The target is peptidase M22, a glycoprotease from Cyanophyceae.

Target sequence: MTTSFALALHTTTTKLELAIAEINQNSDRNSQIYNIHKQQSWELGRELSVQLHGCLNMFVGDIPWSDFAFLAIATGIGSFTGTRIGIVVARTLGEQLNIPVYGINCEEIIARSQQFQPNLLLGESLLAIAYDQWQDGIYPSWQNALPLYEA

Starting minibinder: MTKEEKLFELLYMLSSEFKGEEKDDEDYKELVVDILRTISGPLGVPFDAEKMKRLFVEKVKEEQ

Here is the predicted structure of the unmutated complex.
Amino acid sequence: MTTSFALALHTTTTKLELAIAEINQNSDRNSQIYNIHKQQSWELGRELSVQLHGCLNMFVGDIPWSDFAFLAIATGIGSFTGTRIGIVVARTLGEQLNIPVYGINCEEIIARSQQFQPNLLLGESLLAIAYDQWQDGIYPSWQNALPLYEA
Amino acid sequence: MTKEEKLFELLYMLSSEFKGEEKDDEDYKELVVDILRTISGPLGVPFDAEKMKRLFVEKVKEEQ
């Protein structure tokens, strides 16, 4: 039994939304068990850059960062500053940890959320989209996680 | 270079790829420093805000 984790950061609104999934690999069955380990939302407004450090570290808790298998990040369209903060954090962590970074646009995240009643939270939705790609053997590098701009 | 200096260089490079237009802006400096604060702990890298601000100013001057 091998356990790894995945982290989603959704920073494009006035809320910081984080989700962690736990992924358990069954050794003899070639199967994985995916479940949401935790998720949380903070209404941070303009405090995102100042508060992200504390919120993220408390949220991740005792999970070693080396146990993360991939990161997922919302790429916009949304808050200019919030989107940039999230993307740079995700890209830098992905590069340093040598793990994939899934950049997912907000329209896709919302569409996934709305497939369910009640709607899934955005962090969980973002993770689910990234997990689908991860299961399909698609491993984008941090270099491909880029912000979407709006005119 | 130290670990924190290498992380600064990487972050500076990554953050400037999006636009590259606000490198000497105080808002951009604050953003880079805040991101460094956020990622240093997870990566086991010491964080010194005053050193990072000095590196930022020095880096911008090198590019001017």

Every structure and binding outcome here is a computed prediction, not a measurement.

## Round 1: L10V

Does L10V damage binding relative to the starting design, our first template?

Result: It doesn't; predicted binding is about the same. On the binder's first helix, L10 rests against target E95 and Q96, which the shorter valine only grazes. A few neighboring contacts also go, apparently at little cost. The template keeps L10.

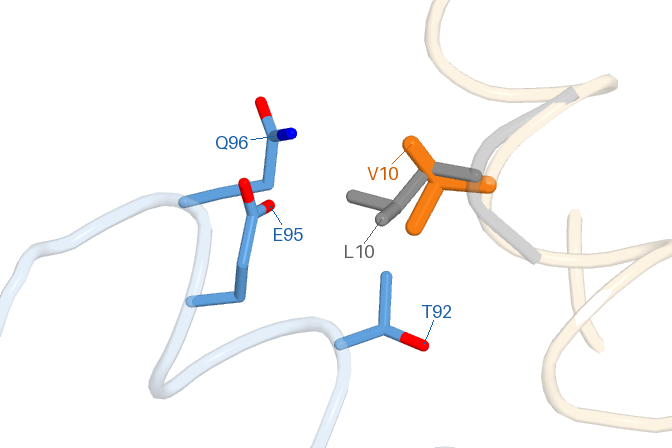
L10V, with the old side chain in gray, the new one in orange, and target T92, E95 and Q96 in blue. Here and below, any dashes link polar atoms that lie close in one sampled model; the discussion ignores those that don't recur across predictions.

## Round 2: L31E

True or false: with L31E, the binder no longer binds as well as the template?

Result: True, it is predicted to bind less well. L31, on the second helix, makes a hydrophobic contact with target I85. The glutamate variant cannot be placed reliably, so its contacts offer no explanation.

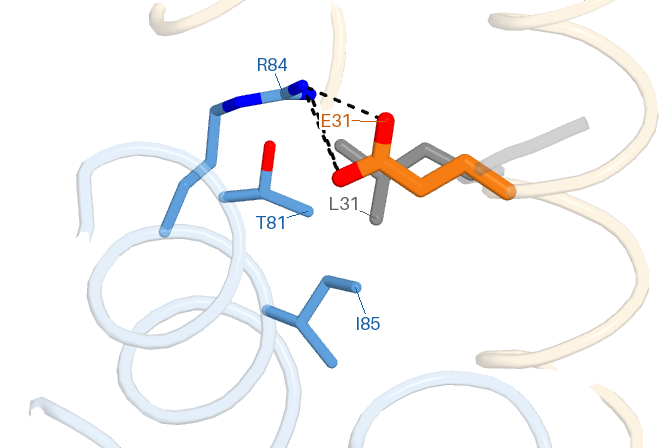
L31E beside target T81, R84 and I85.

## Round 3: T38S

Does binding survive T38S intact?

Result: No, predicted binding weakens sharply. T38, on the second helix, nestles among target L52, H53 and V89. Serine keeps the hydroxyl but lacks the methyl group, which may be needed to fill this space, though the variant's pose is too uncertain to tell.

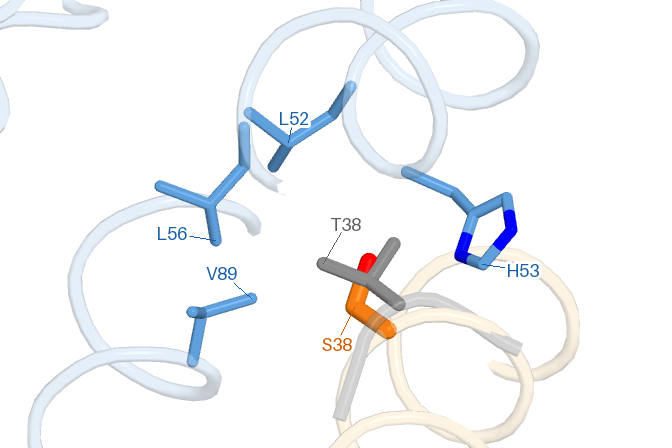
T38S laid onto the template's pose, with target L52, H53, L56 and V89.

## Round 4: I39V

Might I39V make this a weaker binder?

Result: Not weaker; far stronger, in fact, by prediction. Both side chains reach from the second helix to target V89, T92 and L93. Valine, one carbon smaller, may let the helices fit together more comfortably, but the contacts don't explain the gain: binder E17 and F18 actually lose some. This variant becomes the template.

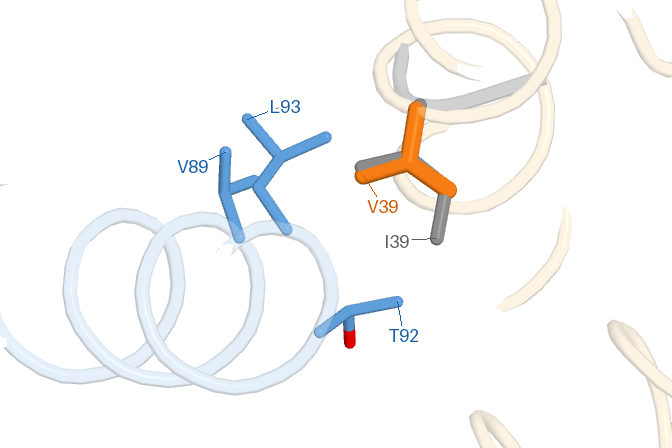
I39V against target V89, T92 and L93.

## Round 5: D34V

How does the D34V variant bind compared with the template?

Result: It is expected to bind far more weakly. D34, on the second helix, hydrogen-bonds to target S49 and lies against V50. Valine touches target S49 and I85 but cannot make that bond, a loss that new contacts elsewhere apparently fail to repay.

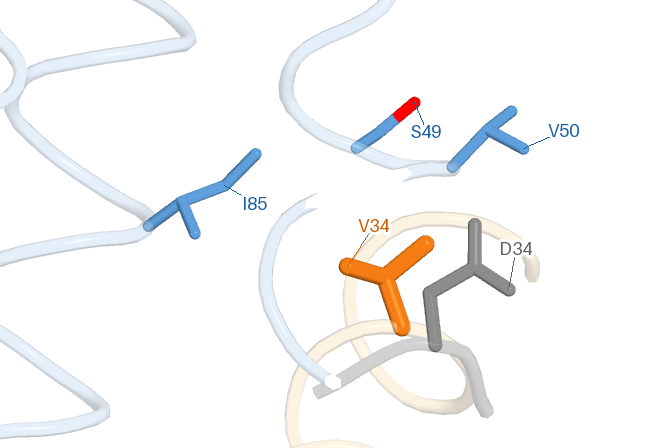
D34V with target S49, V50 and I85.

## Round 6: E22Y

Does E22Y damage binding to the target?

Result: It does; modelled binding suffers badly. In the binder's loop, glutamate and tyrosine alike only brush target T81. Binder E21 gains polar contacts with target R84 and Y149, while binder P42 loses target L93. The bulky ring may rearrange the loop, but these contacts don't account for so large a drop.

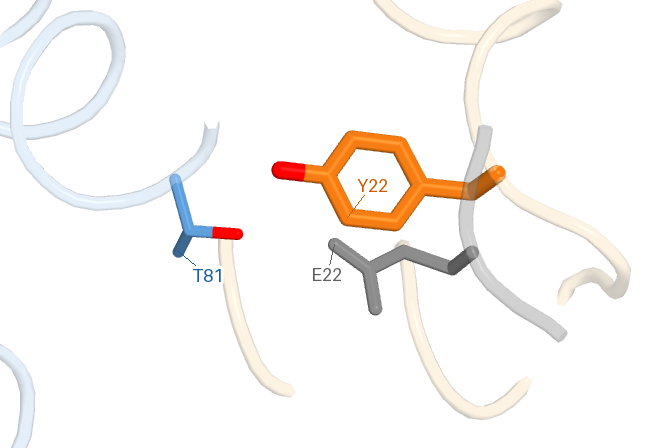
E22Y near target T81.

## Round 7: D34A

True or false: D34A leaves the binder weaker than the template?

Result: True, predicted binding is much weaker. Alanine still touches target S49 but gives up the hydrogen bond and the contact with V50. Two nonpolar replacements of different sizes now fare alike, suggesting that aspartate's polar group is what counts.

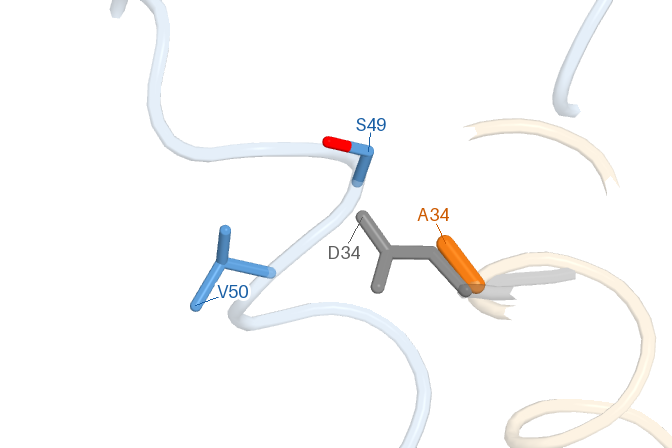
D34A beside target S49 and V50.

## Round 8: I35V

Does binding come through I35V intact?

Result: No, it falls steeply in the prediction. On the second helix, valine keeps isoleucine's contacts with target I85 and V88 and adds V89. However, binder D34 loses its hydrogen bond to target S49. Perhaps the smaller side chain shifts the helix at its neighbor's expense.

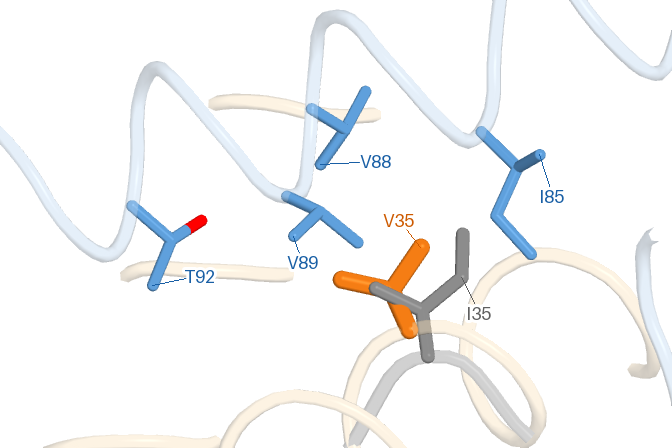
I35V among target I85, V88, V89 and T92.

## Round 9: L31E

Can you tell whether L31E weakens the present template, which carries I39V?

Result: It doesn't; predicted binding is stronger. Glutamate keeps leucine's contact with target I85, and its carboxylate adds a salt bridge to R84. Binder E17 also regains its salt bridge to target R91. Only I39V distinguishes this variant from that of round 2, so valine may seat the helix in a way that suits glutamate. L31E joins the template.

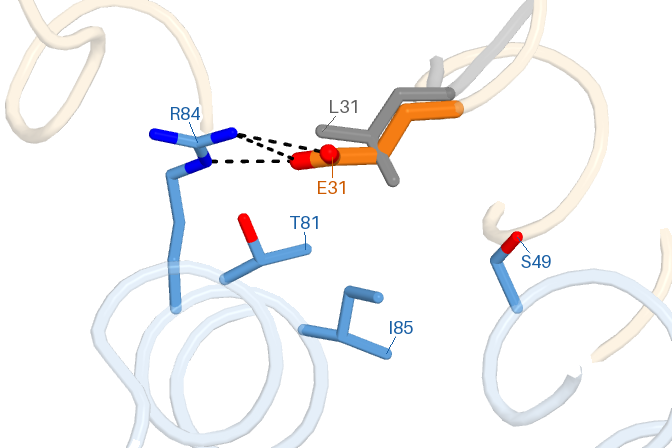
L31E with target S49, T81, R84 and I85.

## Round 10: L43E

How does binding with L43E compare with the template's?

Result: It is computed to be far weaker. L43, on the second helix, lies against target L93, Q96 and L97. The variant has no dependable pose, but a charge is probably costly in this largely hydrophobic patch.

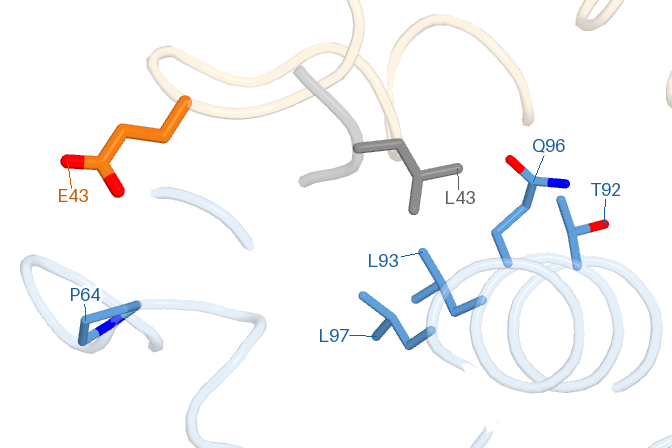
L43E laid onto the template's pose, with target P64, T92, L93, Q96 and L97.

## Round 11: E31D

Does E31D harm binding?

Result: It does; predicted binding suffers greatly. Aspartate retains the salt bridge to target R84 but, being one methylene shorter, loses I85. Charge alone seems insufficient here without the length to pack as well.

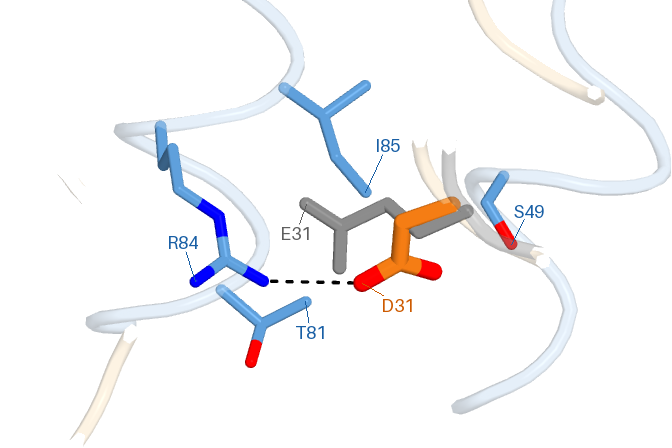
E31D with target S49, T81, R84 and I85.

## Round 12: P42A

True or false: with P42A, the binder falls short of the template?

Result: True, it is expected to bind less well. P42, on the second helix, sits against target W65 and L93. Alanine keeps W65 and adds a backbone hydrogen bond to it, but loses L93. Proline's broader nonpolar surface may be worth more than that bond.

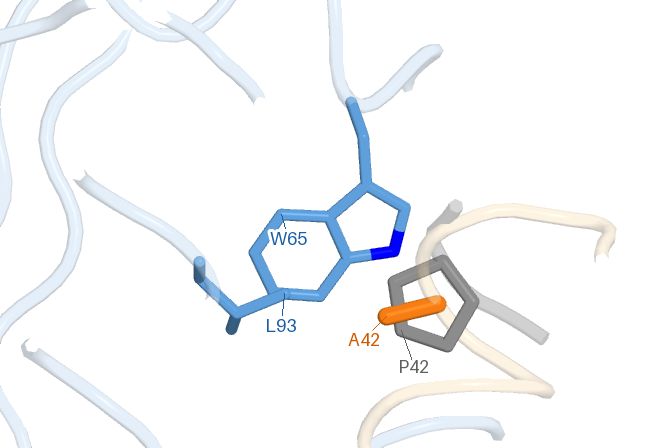
P42A beside target W65 and L93.

## Round 13: T38V

Does binding survive T38V intact?

Result: No, modelled binding weakens greatly. Valine has nearly threonine's shape and still meets target L52, H53 and V89, but the hydrogen bond to the H53 backbone is gone. Together with T38S, this suggests that both the hydroxyl and the methyl group matter.

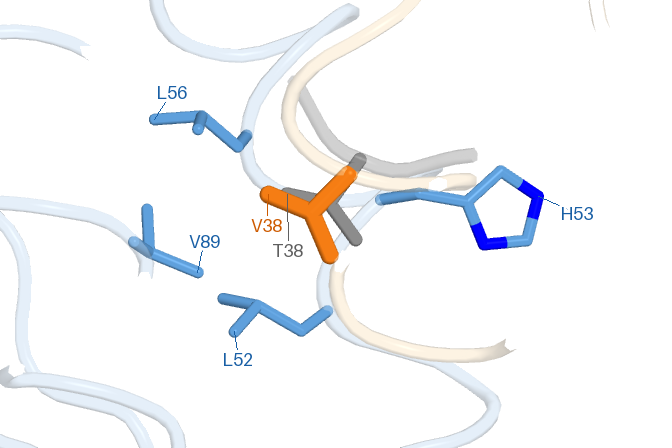
T38V among target L52, H53, L56 and V89.

## Round 14: L11V

Would you expect L11V to make this a weaker binder?

Result: Not weaker; the prediction is stronger binding. On the first helix, leucine touches target V88, whereas valine touches T92. Binder I35 also gains target V89, so the smaller side chain may help both helices settle. L11V is carried into the template.

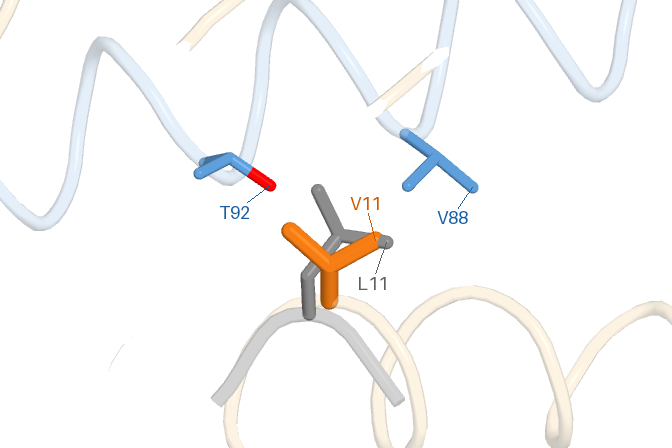
L11V near target V88 and T92.

## Round 15: L7Q

How does the L7Q variant bind relative to the template?

Result: It is predicted to bind more weakly. L7, on the first helix, only skims target T92, and glutamine makes no lasting contact. Binder S15 also loses target V88, hinting that leucine helps position this helix.

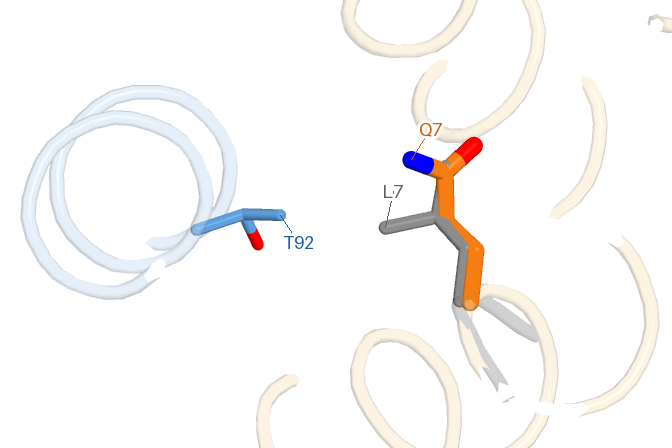
L7Q near target T92.

## Round 16: E30K

Does E30K damage binding?

Result: It doesn't; computed binding holds about steady. On the second helix, glutamate just reaches target S49, and lysine grazes S49 and V50. Near target R84, binder E22 gains a salt bridge and binder K23 no longer brings a like charge close, yet there is no clear net benefit. The template keeps E30.

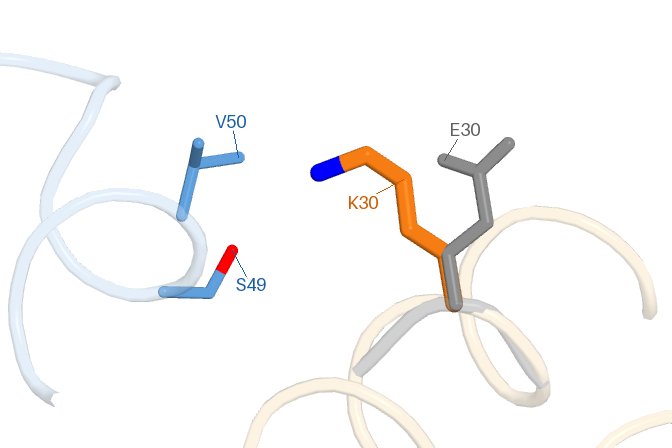
E30K beside target S49 and V50.

## The final design

The best design is L11V/L31E/I39V, predicted to bind far better than the start, with a confidently modelled interface.

Final sequence: MTKEEKLFELVYMLSSEFKGEEKDDEDYKEEVVDILRTVSGPLGVPFDAEKMKRLFVEKVKEEQ

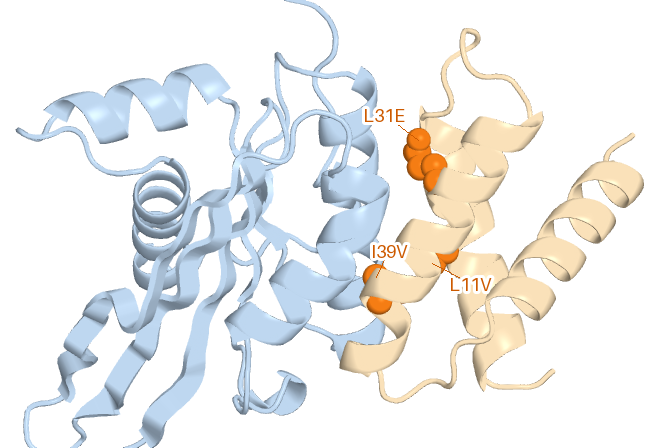
The final complex, with the target in pale blue, the binder in pale orange and the L11V/L31E/I39V side chains as orange spheres.

What does this target want from a binder? The predictions favor closely sized nonpolar side chains along the target helix running from I85 to L97: valine at binder positions 11 and 39, isoleucine at 35, proline at 42 and leucine at 7 and 43. Binder L14 and F18 also pack broadly, though neither is varied here.

They also favor specific polar groups beside that surface: binder D34 to hydrogen-bond with target S49, T38 to offer both packing and a hydroxyl near target H53, and, once V39 is present, E31 to span target R84 and I85.

Binder positions 10 and 30 tolerate the mutations tried. The predictions argue against shortening E31 or I35, making D34 nonpolar, removing either the methyl or the hydroxyl of T38, and placing tyrosine at 22 or glutamate at 43.